Tuning a minibinder against a HEPN domain-containing protein

The target was a HEPN domain-containing protein from a Saprospiraceae bacterium.

Target sequence: MVNQNVQQLLAEGSDLVHFAEQELTRANEDVVTFLACNNIKRAINNYLSAYIESNGLNTPHNPTPDNLLRMCQSLDKKFANLDFHALSCSHEKGANNFCLEVEHVQECLDLAYMTRNLVIDKIKI

Starting binder sequence: SEAEAVDSLIRQYASLRRRVRRDKDGGEKPLLAEQIRQLIEQIKKQPSPQARDLREAAEQLLAAVRQ

Co-folded model of the target and the binder:
């Protein structure tokens, strides 16, 4: 039942999580939090896109965690339990917005795990 | 391999970032700016999304040093 594109999106999402996990193994002063955060956002995009495509729908051209989440929520209310406020660690401009704390990146990573687990639970095999 | 090349560039970026932070009186700013510029040129040779993210971070570091 799960098509090959959905499986590939899930696998690529897990690879992106792995990259972020590896970045977080560095000493705190050496963590490039911007890189880790962007990989986490890409992973979440992959997981949510996998769910949307498993429902026979197309993802938008410029996917973001927020617009993908809104689509998932319209399909299943359980996605309303995901709180993406932690993804504010992805601030790309502003002086203090690029001083992402390792603790914030860890919160984003935990959110990626929660998103993956929900998507896997909801995708029919 | 491309993954090893990008990882090496990440470590070089982290090293330069530490030196920028430790340069309290700005005495090394011209040297650091040139070394960051050279790093950016090396990052441009890599096509991955991680390299593009690193380039953005390195360009922001360069802009901060030049202020």
């Amino acid at each position: 039942m799960v098509n090959q594109n959905v499986q590939q999106l899930l696998a690529e999402g897990s690879d992106l999580v792995h990259f972020a996990e590896q970045e977080l193994t560095r000493a705190n002063e050496d963590v490039v939090t911007f890189l880790a955060c962007n990989n986490i956002k890409r992973a979440i995009n992959n997981y949510l896109s996998a769910y949307i495509e498993s429902n026979g729908l197309n993802t938008p051209h410029n996917p973001t965690p927020d617009n993908l989440l809104r689509m998932c929520q319209s399909l299943d209310k359980k996605f309303a339990n995901l709180d993406f406020h932690a993804l504010s660690c992805s601030h790309e401009k502003g002086a203090n917005n690029f001083c992402l704390e390792v603790e914030h990146v860890q919160e984003c990573l935990d959110l990626a795990y929660m998103t993956r687990n929900l998507v896997i639970d909801k995708i029919k095999i | 391999s491309e993954a090893e090349a990008v990882d090496s560039l990440i470590r070089q970026y982290a090293s330069l970032r530490r030196r920028v932070r430790r340069d309290k009186d700005g005495g090394e700013k011209p040297l650091l700016a040139e070394q960051i510029r050279q790093l950016i040129e090396q990052i441009k040779k890599q096509p991955s999304p991680q390299a593009r993210d690193l380039r953005e971070a390195a360009e922001q570091l360069l802009a901060a040093v030049r202020q």

Every structure and binding outcome described here was predicted by computer rather than measured.

1. The first mutant was R18H/Q50L. In the starting binder, R18 on helix 1 formed a salt bridge with target D30, while Q50 on helix 3 lay against target N39 and hydrogen-bonded to it. In this variant, predicted recognition of the target was far poorer, so the starting design remained the incumbent. No reliable bound arrangement emerged. Histidine is mostly uncharged and a leucine side chain cannot hydrogen-bond, so either replacement could have removed an important polar contact.

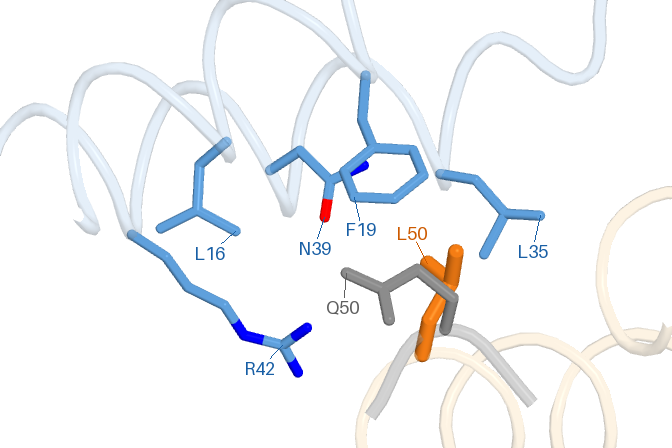
Q50L is shown with the old side chain in gray, the new one in orange, and target L16, F19, L35, N39 and R42 in blue. In every panel, a dashed line is a polar contact in that particular model; the text counts only contacts that most of the models share.

2. A57Y put a large aromatic ring on helix 3, where alanine had made no consistent contact with the target. Introducing it left predicted affinity about unchanged, and it was not kept. The tyrosine rested against target F34 and G94. Binder I10 and R11 picked up contacts while A14 and D53 gave some up, so gains and losses may have cancelled.

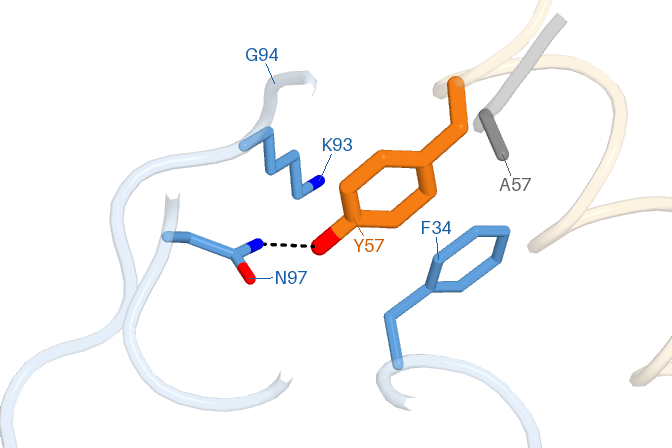
A57Y is shown beside target F34, K93, G94 and N97.

3. I10K replaced a helix 1 isoleucine that sat against target L35. It was computed to be an affinity-reducing change, and the incumbent stood. The complex could not be modelled with confidence. A likely reason is that a charged lysine is costly to bury against a leucine, whereas isoleucine readily sheds water there.

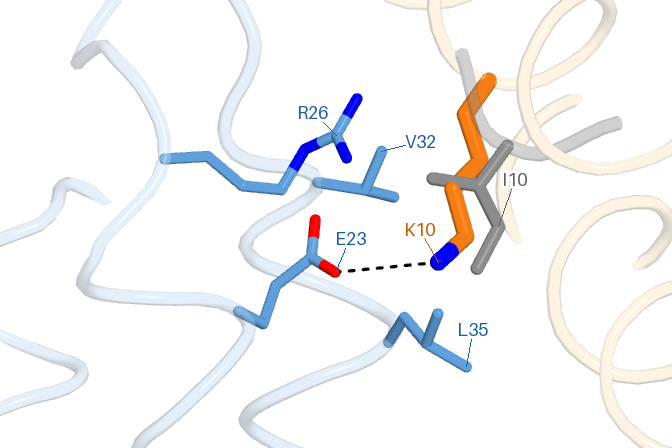
I10K is shown among target E23, R26, V32 and L35.

4. Q60F changed a helix 3 glutamine that leaned on target F98. In the Q60F variant, modelled recognition was better, and it became the incumbent. The phenylalanine kept the contact with target F98 and also reached N96. An aromatic ring probably offered this patch a broader, less polar surface than the amide had.

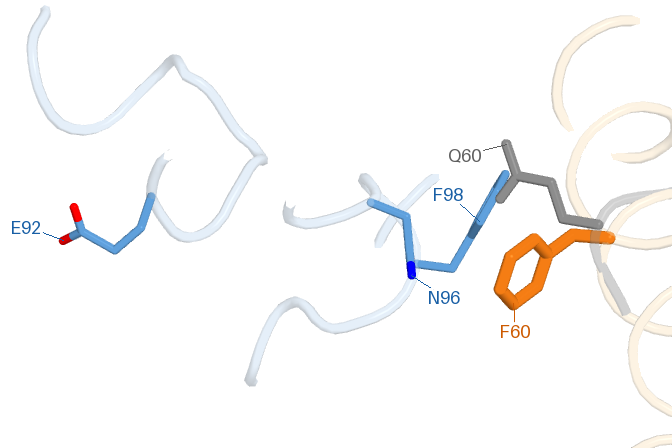
Q60F is shown with target E92, N96 and F98.

5. E4A/D7E altered the start of helix 1, where E4 had no lasting target contact and D7 formed a salt bridge with target R26. Introducing the pair increased predicted affinity, and both replacements joined Q60F in the incumbent. Binder E7 still paired with target R26, and A4 stayed out of contact, so the contacts do not explain the gain. Glutamate's longer reach or a steadier helix may have helped, but neither replacement was tested alone.

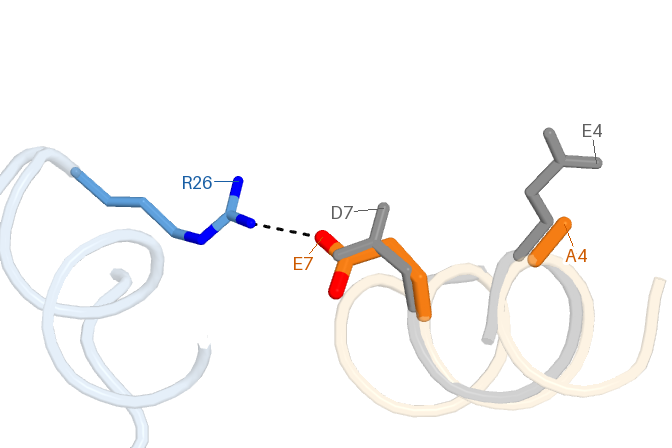
D7E and E4A are shown with target R26.

6. P49W/E56V changed two helix 3 residues with only glancing contacts, P49 with target R42 and E56 with target F34 and F98. The combination was predicted to be affinity-reducing and was dropped. The tryptophan spread over target L16, N39 and R42, but the valine found no steady partner. Binder Q50 lost its hydrogen bond to target N39 and its contact with L35. The bulky ring may have displaced its neighbour, although the valine could also have been responsible.

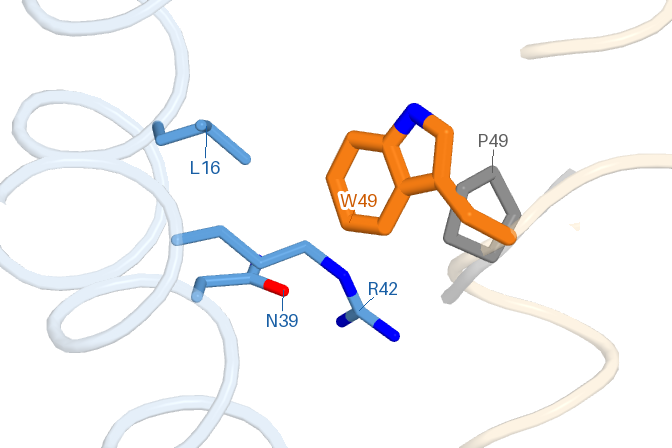
P49W is shown near target L16, N39 and R42.

7. V20A trimmed a helix 1 side chain that had no regular contact with the target. Predicted recognition was intact in this variant, and the incumbent was retained. The alanine made no steady contact either. A salt bridge between binder R22 and target E29 disappeared, which suggests that this pairing contributed little.

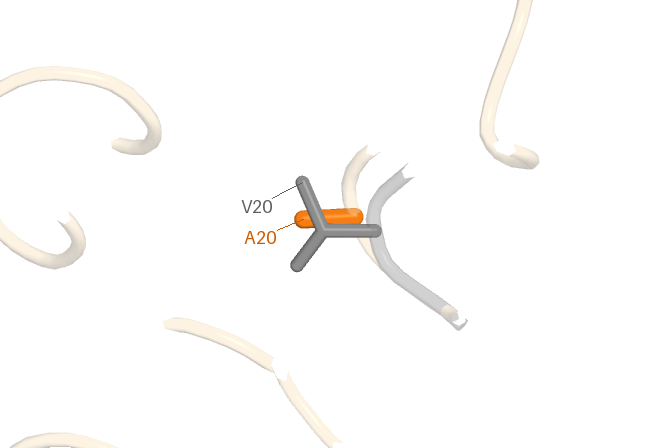
V20A is shown with no target residue close enough to draw.

8. A57E replaced an alanine that, in the incumbent, now touched target F98. Introducing it increased computed affinity, making E4A/D7E/A57E/Q60F the incumbent. The glutamate lay against target F34 and H91 and hydrogen-bonded to H91 and the backbone of E92. Target E92 also gained a hydrogen bond from binder Y13 and a salt bridge with binder R17. This network around the loop apparently outweighed both the closeness of two acids and the loss of binder D53's hydrogen bond to target N38. Tyrosine at position 57, tried in an earlier background, had added packing without such bonds.

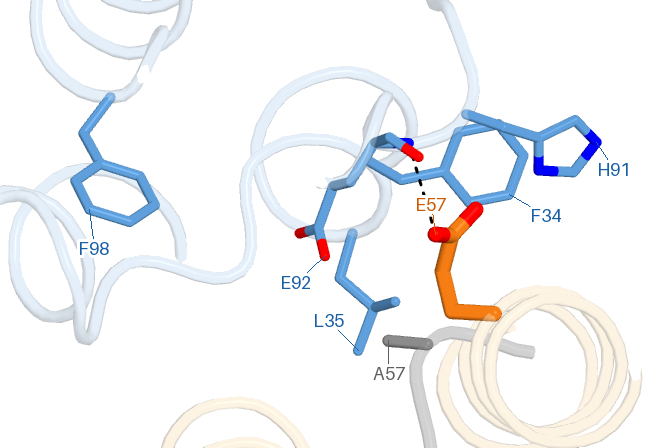
A57E is shown among target F34, L35, H91, E92 and F98.

9. L54I moved the branch point of a helix 3 side chain that nestled against target L35. The change was modelled as affinity-neutral and was not adopted. Isoleucine only grazed target L35, while binder Q50 regained contact with that residue and binder I10 lost touch with target F19 and V32. The interface seemed able to adjust around an aliphatic side chain of the same size.

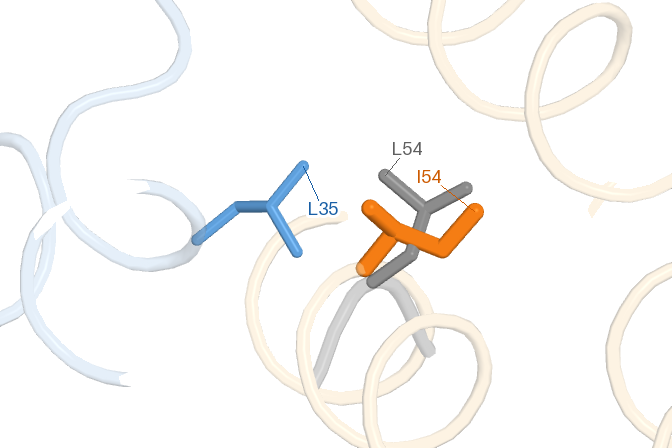
L54I is shown next to target L35.

10. Q50E/D53S changed successive turns of helix 3. Q50 had touched target F19 and hydrogen-bonded to N39, while D53 had lain against target F34, L35 and N38 and formed a salt bridge with R42. In this variant, predicted recognition was much poorer, and the incumbent stayed. The binder had no convincing placement on the target. Serine could not preserve the salt bridge, and glutamate put a charge in a partly hydrophobic site, so either or both may have done the damage.

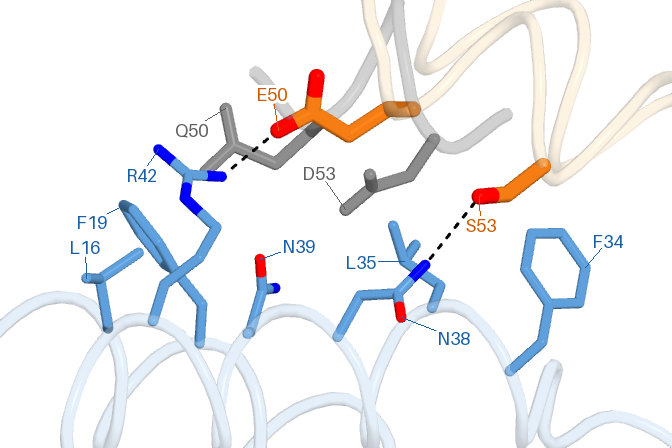
Q50E and D53S are shown with target L16, F19, F34, L35, N38, N39 and R42.

11. Y13R replaced the helix 1 tyrosine that covered target V32 and hydrogen-bonded to E92. Introducing it sharply decreased predicted affinity, and it was discarded. No trustworthy complex was obtained. Arginine could in principle pair with target E92, but its flexible, charged side chain was probably a poor substitute for a ring against valine.

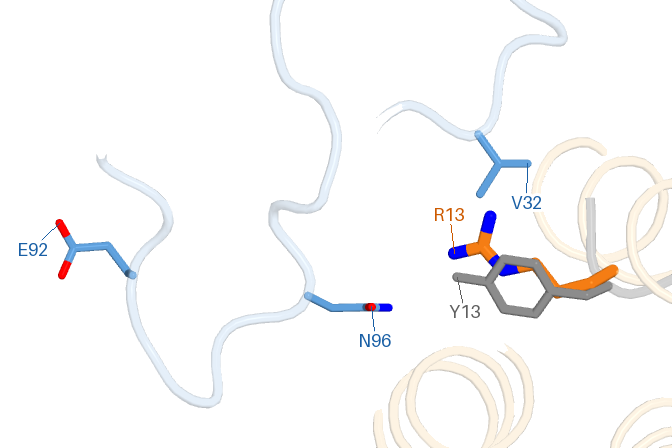
Y13R is shown near target V32, E92 and N96.

12. Y13F removed only the hydroxyl of that tyrosine, the group bonded to target E92. This was an affinity-reducing change in the prediction, so Y13 stayed. The ring still met target V32, but the hydrogen bond was gone, as was the salt bridge from binder R17 to target E92. Binder D53 and E56 also lost contact with target F34. The penalty was milder than with arginine, suggesting that ring and hydroxyl each contributed.

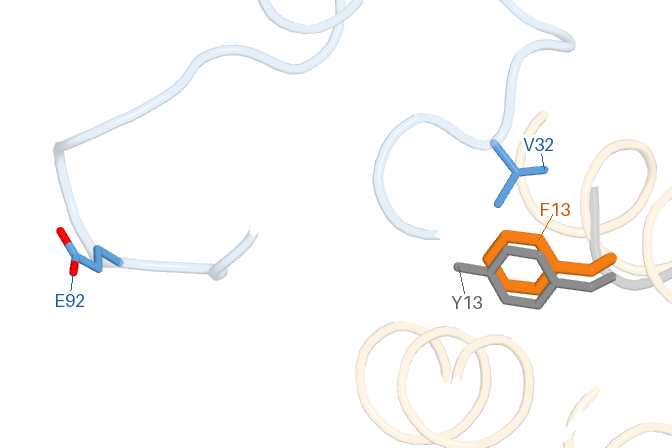
Y13F is shown with target V32 and E92.

13. R17E reversed the charge of a helix 1 arginine that hydrogen-bonded to the backbone of target E29 and V31 and formed a salt bridge with E92. Modelled recognition was far poorer in this variant, and R17 was retained. The prediction did not settle on a dependable binding mode. Glutamate cannot donate hydrogen bonds to backbone carbonyls, and the target's nearby acids would be expected to repel it.

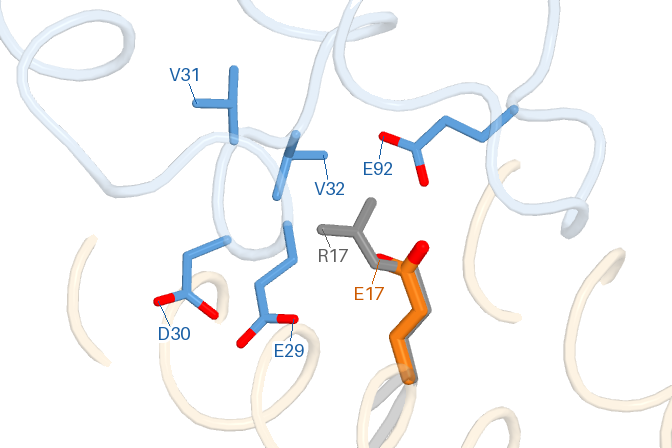
R17E is overlaid on the earlier design's pose, with target E29, D30, V31, V32 and E92.

14. R18K exchanged the arginine paired with target D30 for another basic residue. Introducing it left expected affinity essentially unchanged, and the incumbent was kept. The lysine formed salt bridges with both target E29 and D30. Positive charge therefore seemed to matter more here than arginine's particular shape, a reading compatible with R18H/Q50L.

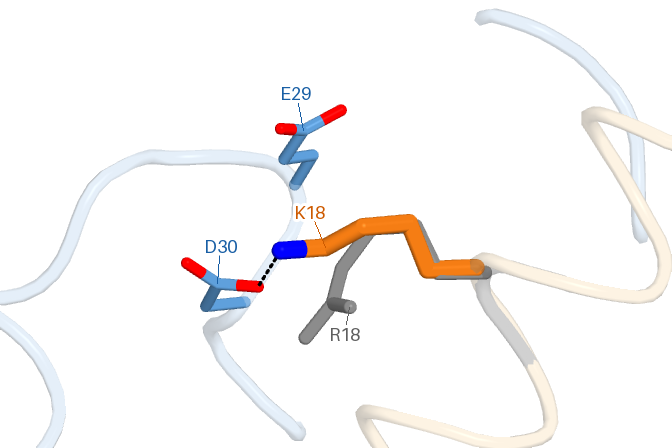
R18K is shown beside target E29 and D30.

15. R11Y replaced a helix 1 arginine that formed a salt bridge with target E23, hydrogen-bonded to the backbone of D30, and lay against R26 despite their shared charge. The replacement was predicted to be affinity-reducing and was not carried forward. Tyrosine kept only the contact with target R26, and binder I10 lost contact with target F19 and V32. New contacts from binder A14 and R21, and relief of the charge repulsion, apparently did not repay these losses.

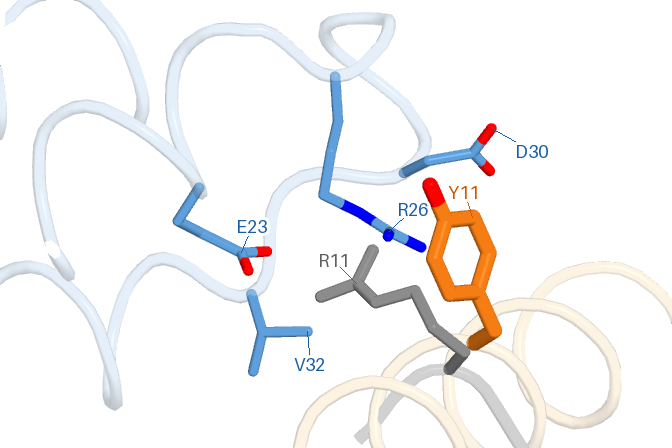
R11Y is shown among target E23, R26, D30 and V32.

16. L54Y enlarged the leucine that rested on target L35. In the L54Y variant, computed recognition was much poorer, and leucine stayed. The binder could not be placed reliably. Given that isoleucine had been tolerated, tyrosine was probably too bulky or too polar for this space.

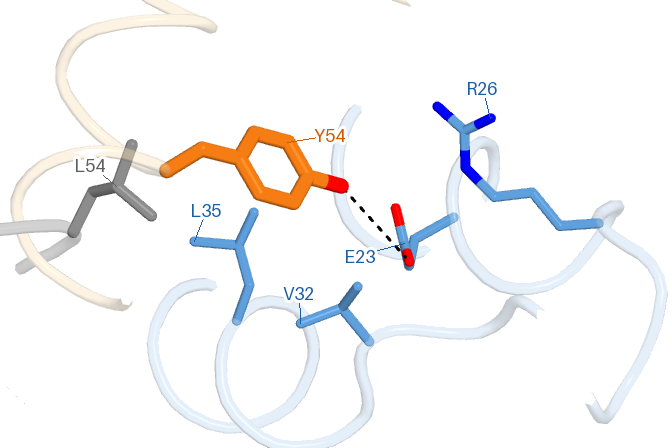
L54Y is shown with target E23, R26, V32 and L35.

17. Y13N/D53T altered both contact helices. Y13 had engaged target V32 and E92, and D53 had met target F34, L35, N38 and R42. Introducing the pair greatly decreased predicted affinity, and the incumbent stood. There was no credible complex to inspect. Losing the ring at position 13 and losing the charge at position 53 were both plausible causes, and this mutant could not separate them.

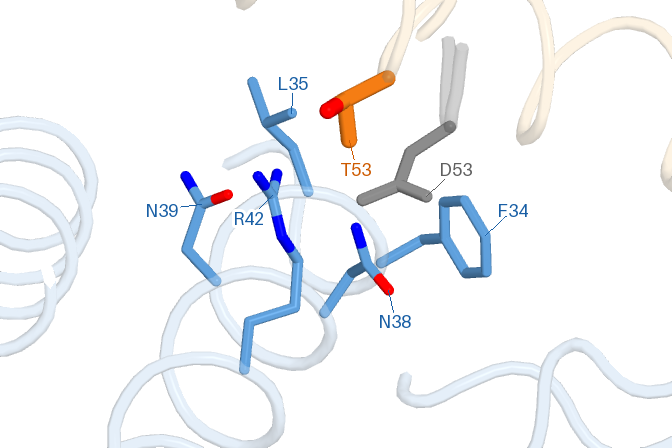
D53T is shown with target F34, L35, N38, N39 and R42.

The best design overall was E4A/D7E/A57E/Q60F. It was predicted to bind far better than the starting design, and its interface was modelled with confidence.

Final binder sequence: SEAAAVESLIRQYASLRRRVRRDKDGGEKPLLAEQIRQLIEQIKKQPSPQARDLREEAEFLLAAVRQ

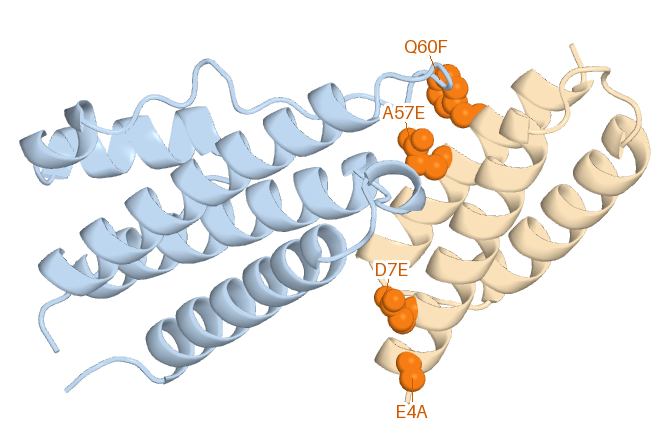
The whole final complex is shown with the target in pale blue, the binder in pale orange, and the side chains changed by E4A/D7E/A57E/Q60F as orange spheres.

On binder helix 1, the predictions favored basic side chains facing the target's acids: arginine at 11 for target E23, arginine at 17 for target E92 and the backbone of E29 and V31, and arginine or lysine at 18 for target D30. They also favored tyrosine at 13, with its ring on target V32 and its hydroxyl on E92. An acid at 7 paired with target R26, though glutamate's advantage appeared only together with E4A.

Around target L35, the preference was for medium-sized aliphatic residues at binder positions 10 and 54. Toward the target stretch from H91 to F98, it was for a hydrogen-bonding glutamate at 57 and phenylalanine at 60, whose ring ended up against target H91. Binder Q50 and D53, facing target N39 and R42, looked worth keeping, although they were changed only in double mutants.

The predictions argued against lysine at binder position 10, an acid at 17, tyrosine at 11 or 54, and loss of the ring or hydroxyl at 13. More broadly, they disfavored adding bulk at the expense of well-placed hydrogen bonds and salt bridges.